# Nanobody edits against acylphosphatase

Target, acylphosphatase: MPRLHLRIRGHVQGVFFRVSAVEQALDLRLTGWVRNRNDGSIEIVAEGPEDSLAALRAWCEHGPPGADVQGIEESEDAPTGKFEDFTVRSNV

Starting nanobody, numbered sequentially along the chain: EVQLVESGGGLVQPGRSLTLSCAASGFTVSSNALGWYRQAPGKQRELVAAIASSAPMYADSVKGRFTISRDNAKNSIYLQMNSLRPEDTALYYCAAIVIKSKKLYWGQGTQVTVSS

The two are predicted to dock like this:
Amino acid sequence: MPRLHLRIRGHVQGVFFRVSAVEQALDLRLTGWVRNRNDGSIEIVAEGPEDSLAALRAWCEHGPPGADVQGIEESEDAPTGKFEDFTVRSNV
Amino acid sequence: EVQLVESGGGLVQPGRSLTLSCAASGFTVSSNALGWYRQAPGKQRELVAAIASSAPMYADSVKGRFTISRDNAKNSIYLQMNSLRPEDTALYYCAAIVIKSKKLYWGQGTQVTVSS
């Protein structure tokens, strides 16, 4: 199963980014998680079909209303977890 | 005109319970994403709980103690807070993303203080 690992920078915290990301991922039938990081960024890990991952990635370029996305860093990760849902995780 | 009005905050002793309410107007809660955020003194605002089309979402620090719910007939959401701790002391905000307006709305906040 393909995997996407993003770090999203900008004015992205406190604007419902995580809630909105969960809704997008579930509509796309993706599993994984989203969280805030202490450096002000949003971190997303998603697993699922490549087309769905591409759609989530594209949505993250703008995010929800009120967000100001200024950059996205993609990481190369091996598939690791068997996620059964898409959830919000504790901040780190 | 979109409005979110919180109520139910107050001073409670540790271990007790409190229910927050958020009445929405200008949009329907059943069709939109809503949630509760909180901000403690000196801390960043953090998600507590959210509800949309899927199952409710919770911060790890409140799972098992807090429950978000929706009452479509009253156009409101609630936060049931059980087993309250001093660390739950914060200003609690109701928030919503309204799909038609594509805008994020906040209430004015209701203070919850957990102290002996």

All structures and binding effects described here are computed, not measured.

Design 1. The edit A52R, in the binder's CDR2, is predicted to diminish binding. The original alanine rests against E23 on a target helix. Arginine could in principle pair with that glutamate, but the model finds no reliable arrangement of the complex, perhaps because the long side chain lacks room. The starting nanobody remains the running best.

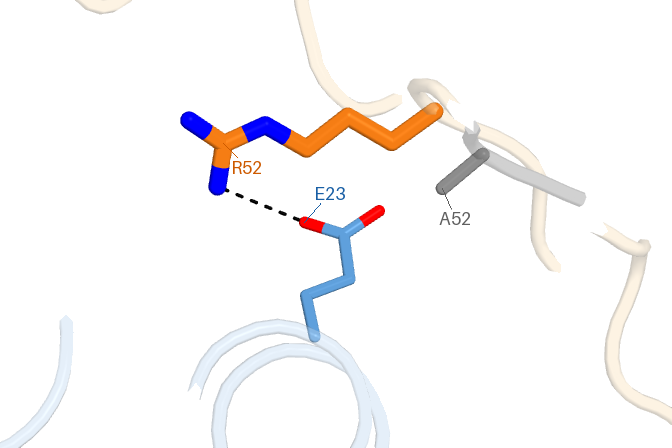
A52R beside target E23, with the old side chain in gray, the new one in orange and target residues in blue. Throughout, dashed lines are the polar contacts of just the one model drawn; a bond that most other predictions lack is treated as absent in the text.

Design 2. A52L with M57L is disfavored by the calculation. In the running best, binder A52 meets target E23, while binder M57 lies across target V19, V22 and V88. Branched leucines may fit here less easily than a small alanine and a flexible methionine, but the new structure is too uncertain to show which edit matters.

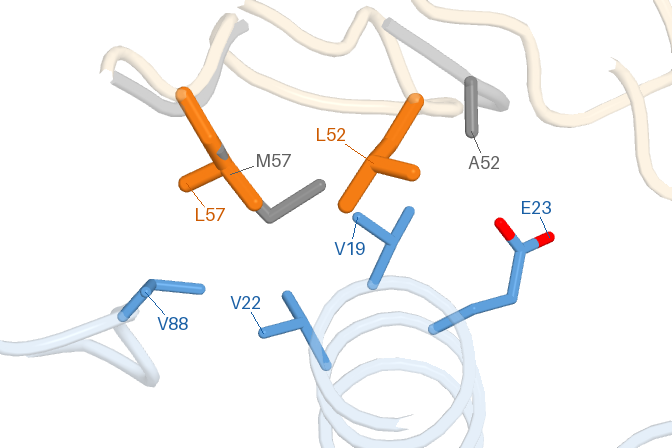
M57L and A52L with target V19, V22, E23 and V88.

Design 3. A52V with I97T is computed to be about neutral, and the pair is not kept. Binder position 52 trades its contact with target E23 for one with V19, and in CDR3, threonine touches target F16 and P65 just as isoleucine does. Binder L47 gains contact with F16 while binder S54 loses its hydrogen bond to E23, so gains and losses may cancel.

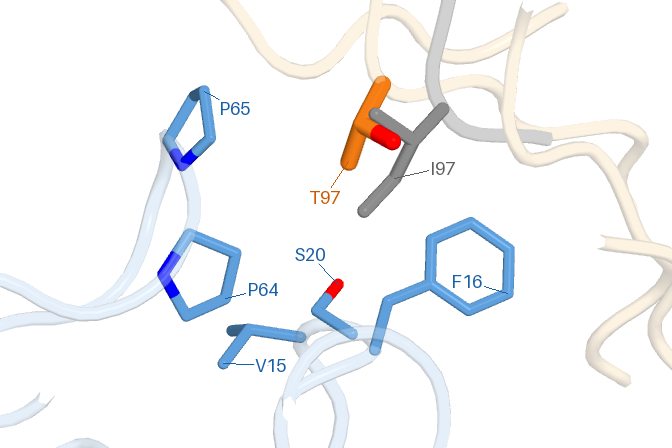
I97T among target V15, F16, S20, P64 and P65.

Design 4. With Y58L and L104V, the nanobody is less likely to bind, by the model. Its Y58 has no consistent target contact, whereas its L104, in CDR3, sits against target V15 and F16. The shorter valine may fail to reach that hydrophobic loop, or the tyrosine may support CDR2. No dependable pose emerges to settle the matter.

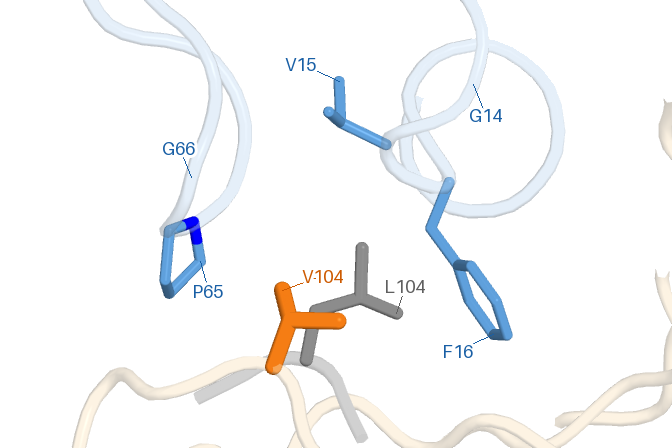
L104V near target G14, V15, F16, P65 and G66.

Design 5. S53T with L104Y is computed to be unfavorable. The edits enlarge a serine that hydrogen-bonds to target E23 and the leucine that meets target V15 and F16. Crowding at either site is plausible, though the model cannot place this binder with confidence.

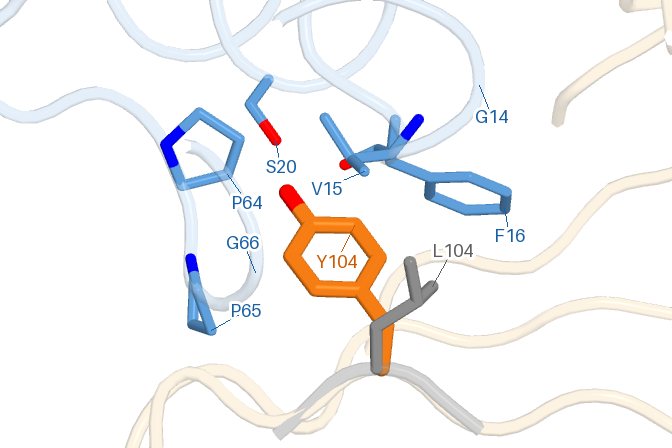
L104Y laid onto the earlier design's pose, with target residues including V15, F16 and P65.

Design 6. I97T with K102N is predicted to boost binding and becomes the running best. Binder T97 retains the contacts with target F16 and P65, and N102, like the lysine before it, only grazes P65. Elsewhere, binder Y37 gains a hydrogen bond to the backbone of target G14 and binder A50 meets F16, while binder A52 and S54 lose their contacts with target E23. The binder may be settling closer to the F16 loop. Since I97T also appears in the neutral design 3, neither edit can be credited alone.

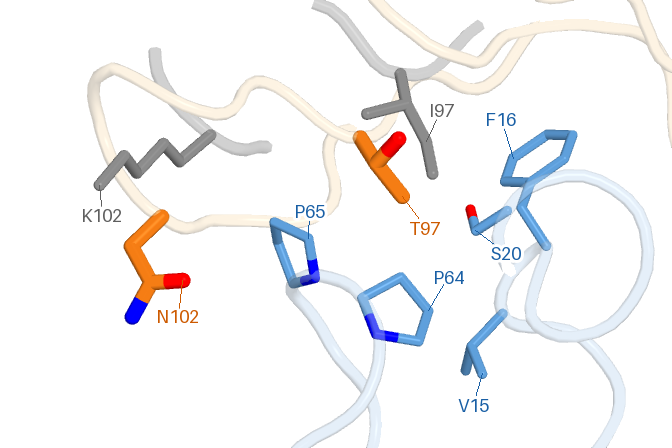
I97T and K102N with target V15, F16, S20, P64 and P65.

Design 7. A95M with T97F is strongly disfavored by the calculation. Both original CDR3 residues touch target F16, and T97 also touches target P65. The variant has no trustworthy pose; a likely reason is that the larger side chains take up space that F16 needs.

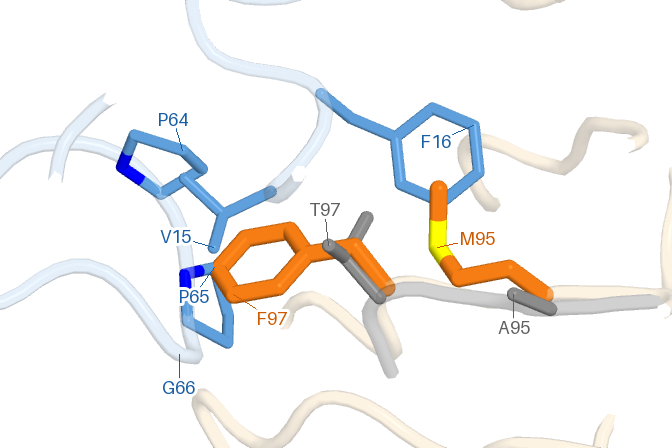
T97F and A95M laid onto the earlier design's pose, with target V15, F16, P64, P65 and G66.

Design 8. A55I is computed to be favorable and is carried forward. Alanine at this CDR2 position makes no lasting contact, but isoleucine reaches V22, E23 and L26 on the target helix. Binder A33 also gains contact with target F16, and binder A52 with target V19 and E23. This single edit probably helps by covering a hydrophobic patch that alanine is too short to reach.

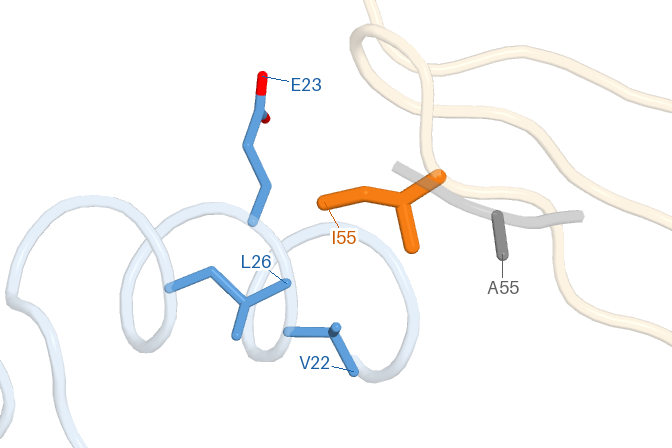
A55I with target V22, E23 and L26.

Design 9. L34M with K103E is far inferior by the score. Binder L34, in CDR1, only brushes target F16, and binder K103 only brushes target P65. The variant cannot be placed reliably, and such marginal contacts do not explain so large a loss.

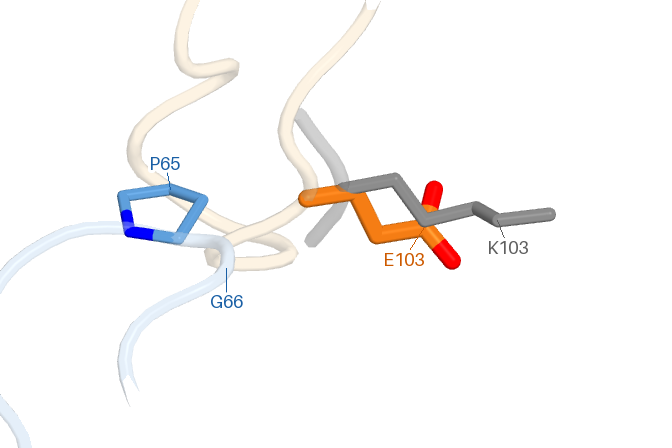
K103E laid onto the earlier design's pose, near target P65 and G66.

Design 10. The calculation favors A33V with I99Y, and both join the running best. Each position keeps its partner: binder V33 lies against target F16, and binder Y99 against target P65. In the binder's framework, Y37 adds hydrogen bonds to the backbone of target V15 and F16, and L47 closes on F16. Valine may fill the space around the phenylalanine more snugly, and aromatic rings often stack well on proline, but the two contributions cannot be separated.

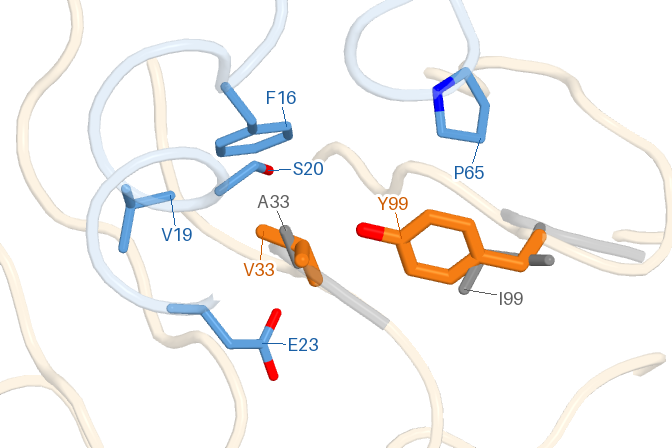
A33V and I99Y with target F16, V19, S20, E23 and P65.

Design 11. L34I with S53G is superior by the score, and both edits are kept. Binder position 34 remains at the fringe of target F16, while glycine gives up the serine's hydrogen bond to target E23. That bond appears dispensable. Glycine might let CDR2 bend more comfortably, but the contacts do not account for the gain.

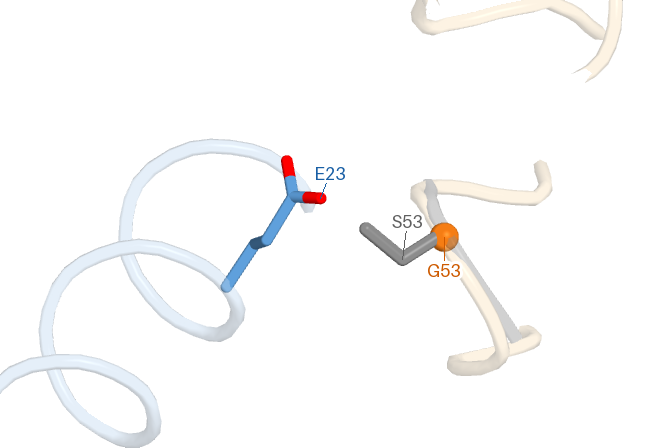
S53G beside target E23.

Design 12. G53H with N102M is predicted to diminish binding sharply. Both positions gain contacts where they had almost none: histidine lies against target E23 and hydrogen-bonds to it, and methionine meets target P65. However, binder Y37 loses its bond to the backbone of target G14, and binder A52 leaves target V19. The local gains may come at the cost of the overall fit.

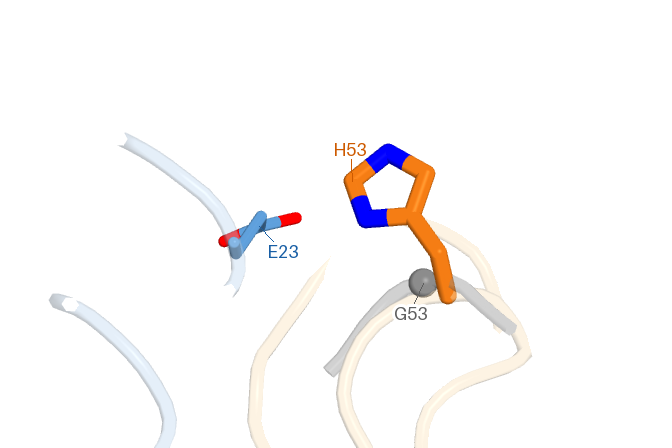
G53H beside target E23.

Design 13. A50I makes the nanobody much less likely to bind, by the model. This CDR2 alanine is tucked against target F16 and V19, and with isoleucine no convincing complex is found. The space probably accommodates a methyl group and little more.

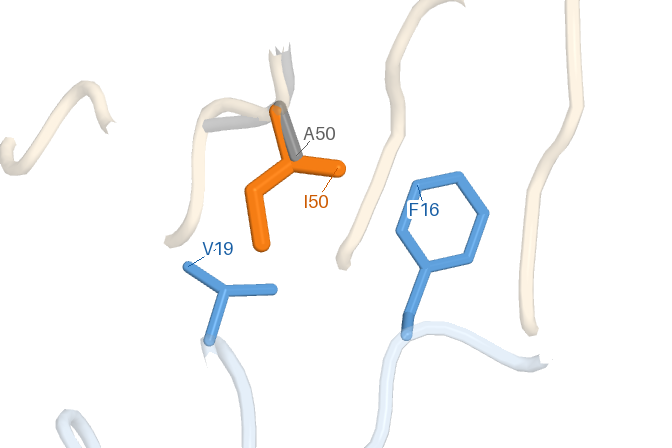
A50I laid onto the earlier design's pose, with target F16 and V19.

Design 14. V33W with M57Y is computed to be highly unfavorable. In the running best, binder V33 touches target F16, and binder M57 spans target R18, V19 and V88. Rigid aromatic rings may overfill either site, although the resulting pose is too uncertain to confirm this.

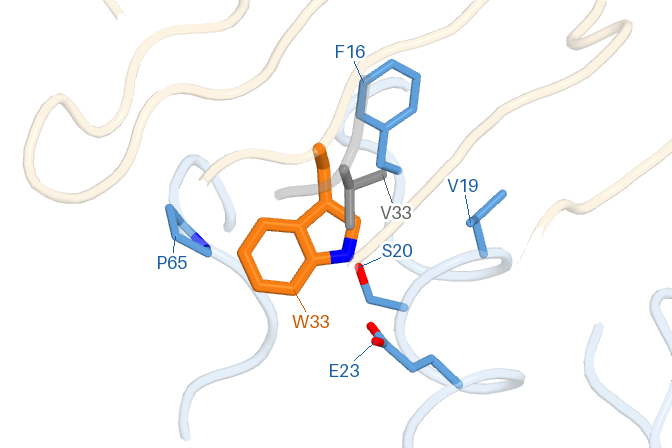
V33W with target F16, V19, S20, E23 and P65.

Design 15. G53M is heavily disfavored by the calculation. Methionine makes the contact with target E23 that glycine scarcely has, but binder Y37 loses its hydrogen bond to target G14, and binder A52 and I55 part from target V19 and V22, respectively. The pattern echoes design 12 and suggests that bulk at position 53 is enough to shift the binder.

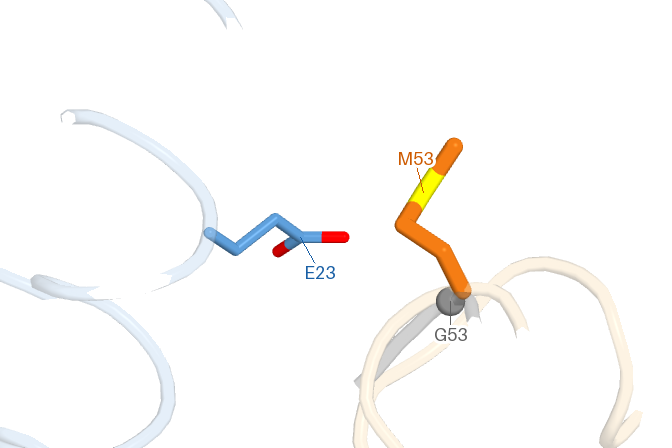
G53M beside target E23.

Design 16. I55R with K103F is far inferior by the score. Of the isoleucine's target partners, V22, E23 and L26, arginine keeps only L26, while phenylalanine stays as peripheral to target P65 as lysine. Binder M57 moves from target R18 to V22, and the binder loses its Y37 bond to target G14 and its A52 contact with target V19. A charged side chain probably covers the helix's hydrophobic patch poorly, though K103F may contribute.

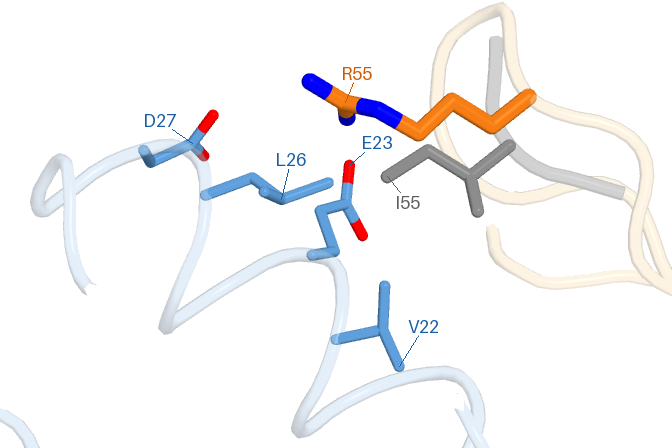
I55R with target V22, E23, L26 and D27.

Design 17. T97I with Y99K is predicted to diminish binding greatly. Isoleucine still touches target F16 and P65, but lacks the hydroxyl for the hydrogen bond that T97 makes to the P65 backbone in the running best. Lysine exchanges the tyrosine's contact with P65 for a salt bridge to target E23. Binder M57 and N102 pick up target V22 and P65, but the links from binder Y37, A52 and I55 to target G14, V19 and V22, respectively, disappear. The new charge pair apparently cannot make up for these losses.

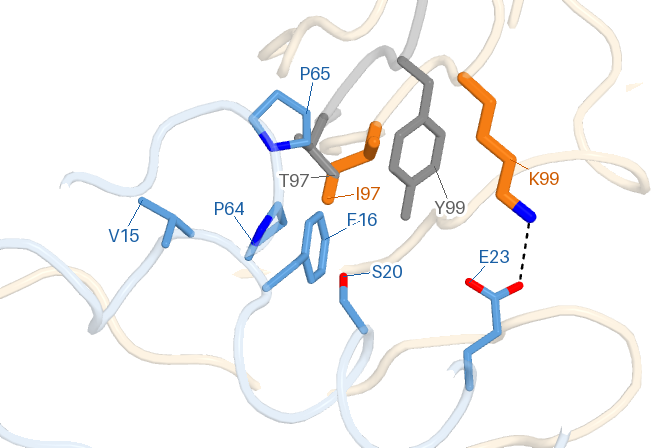
T97I and Y99K with target V15, F16, S20, E23, P64 and P65.

The overall best is design 11, which carries A33V, L34I, S53G, A55I, I97T, I99Y and K102N. It is predicted to bind far better than the starting nanobody, and its interface is modelled with confidence.

Final sequence: EVQLVESGGGLVQPGRSLTLSCAASGFTVSSNVIGWYRQAPGKQRELVAAIAGSIPMYADSVKGRFTISRDNAKNSIYLQMNSLRPEDTALYYCAATVYKSNKLYWGQGTQVTVSS

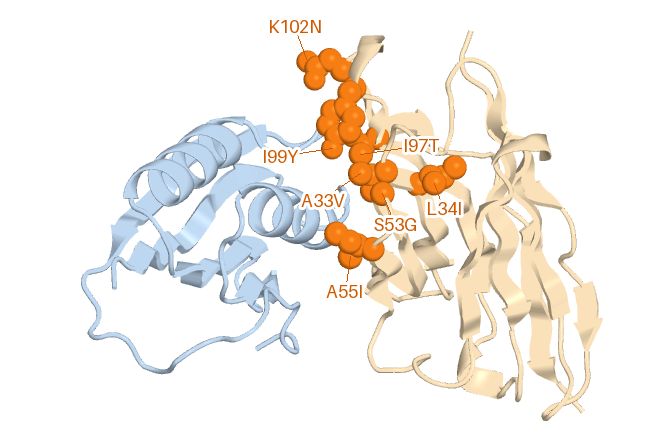
The whole final complex, with the target in pale blue, the binder in pale orange and side chains that differ from the start as orange spheres.

Against this target, the predictions favor a close-fitting, largely hydrophobic pocket for target F16, formed by binder V33, Y37, L47, A50, A95, T97 and L104. Hydroxyl groups suit its edges, where binder Y37 bonds to the target backbone at G14, V15 and F16, and binder T97 does so at P65. An aromatic ring at binder position 99 also lies against that proline. Along the target helix, the favored binder has a small residue at 52, glycine at 53, a hydrophobic isoleucine at 55 and a flexible methionine at 57, while its D60 hydrogen-bonds to target S90.

The predictions disfavor bulk at binder positions 50 and 53 and arginine at 52. Paired edits also caution against large residues at 33, 95 and 97, a charge at 55, and replacing L104. New hydrogen bonds or salt bridges to target E23 appear to be a poor trade when the fit around the target's F16 loop and helix loosens.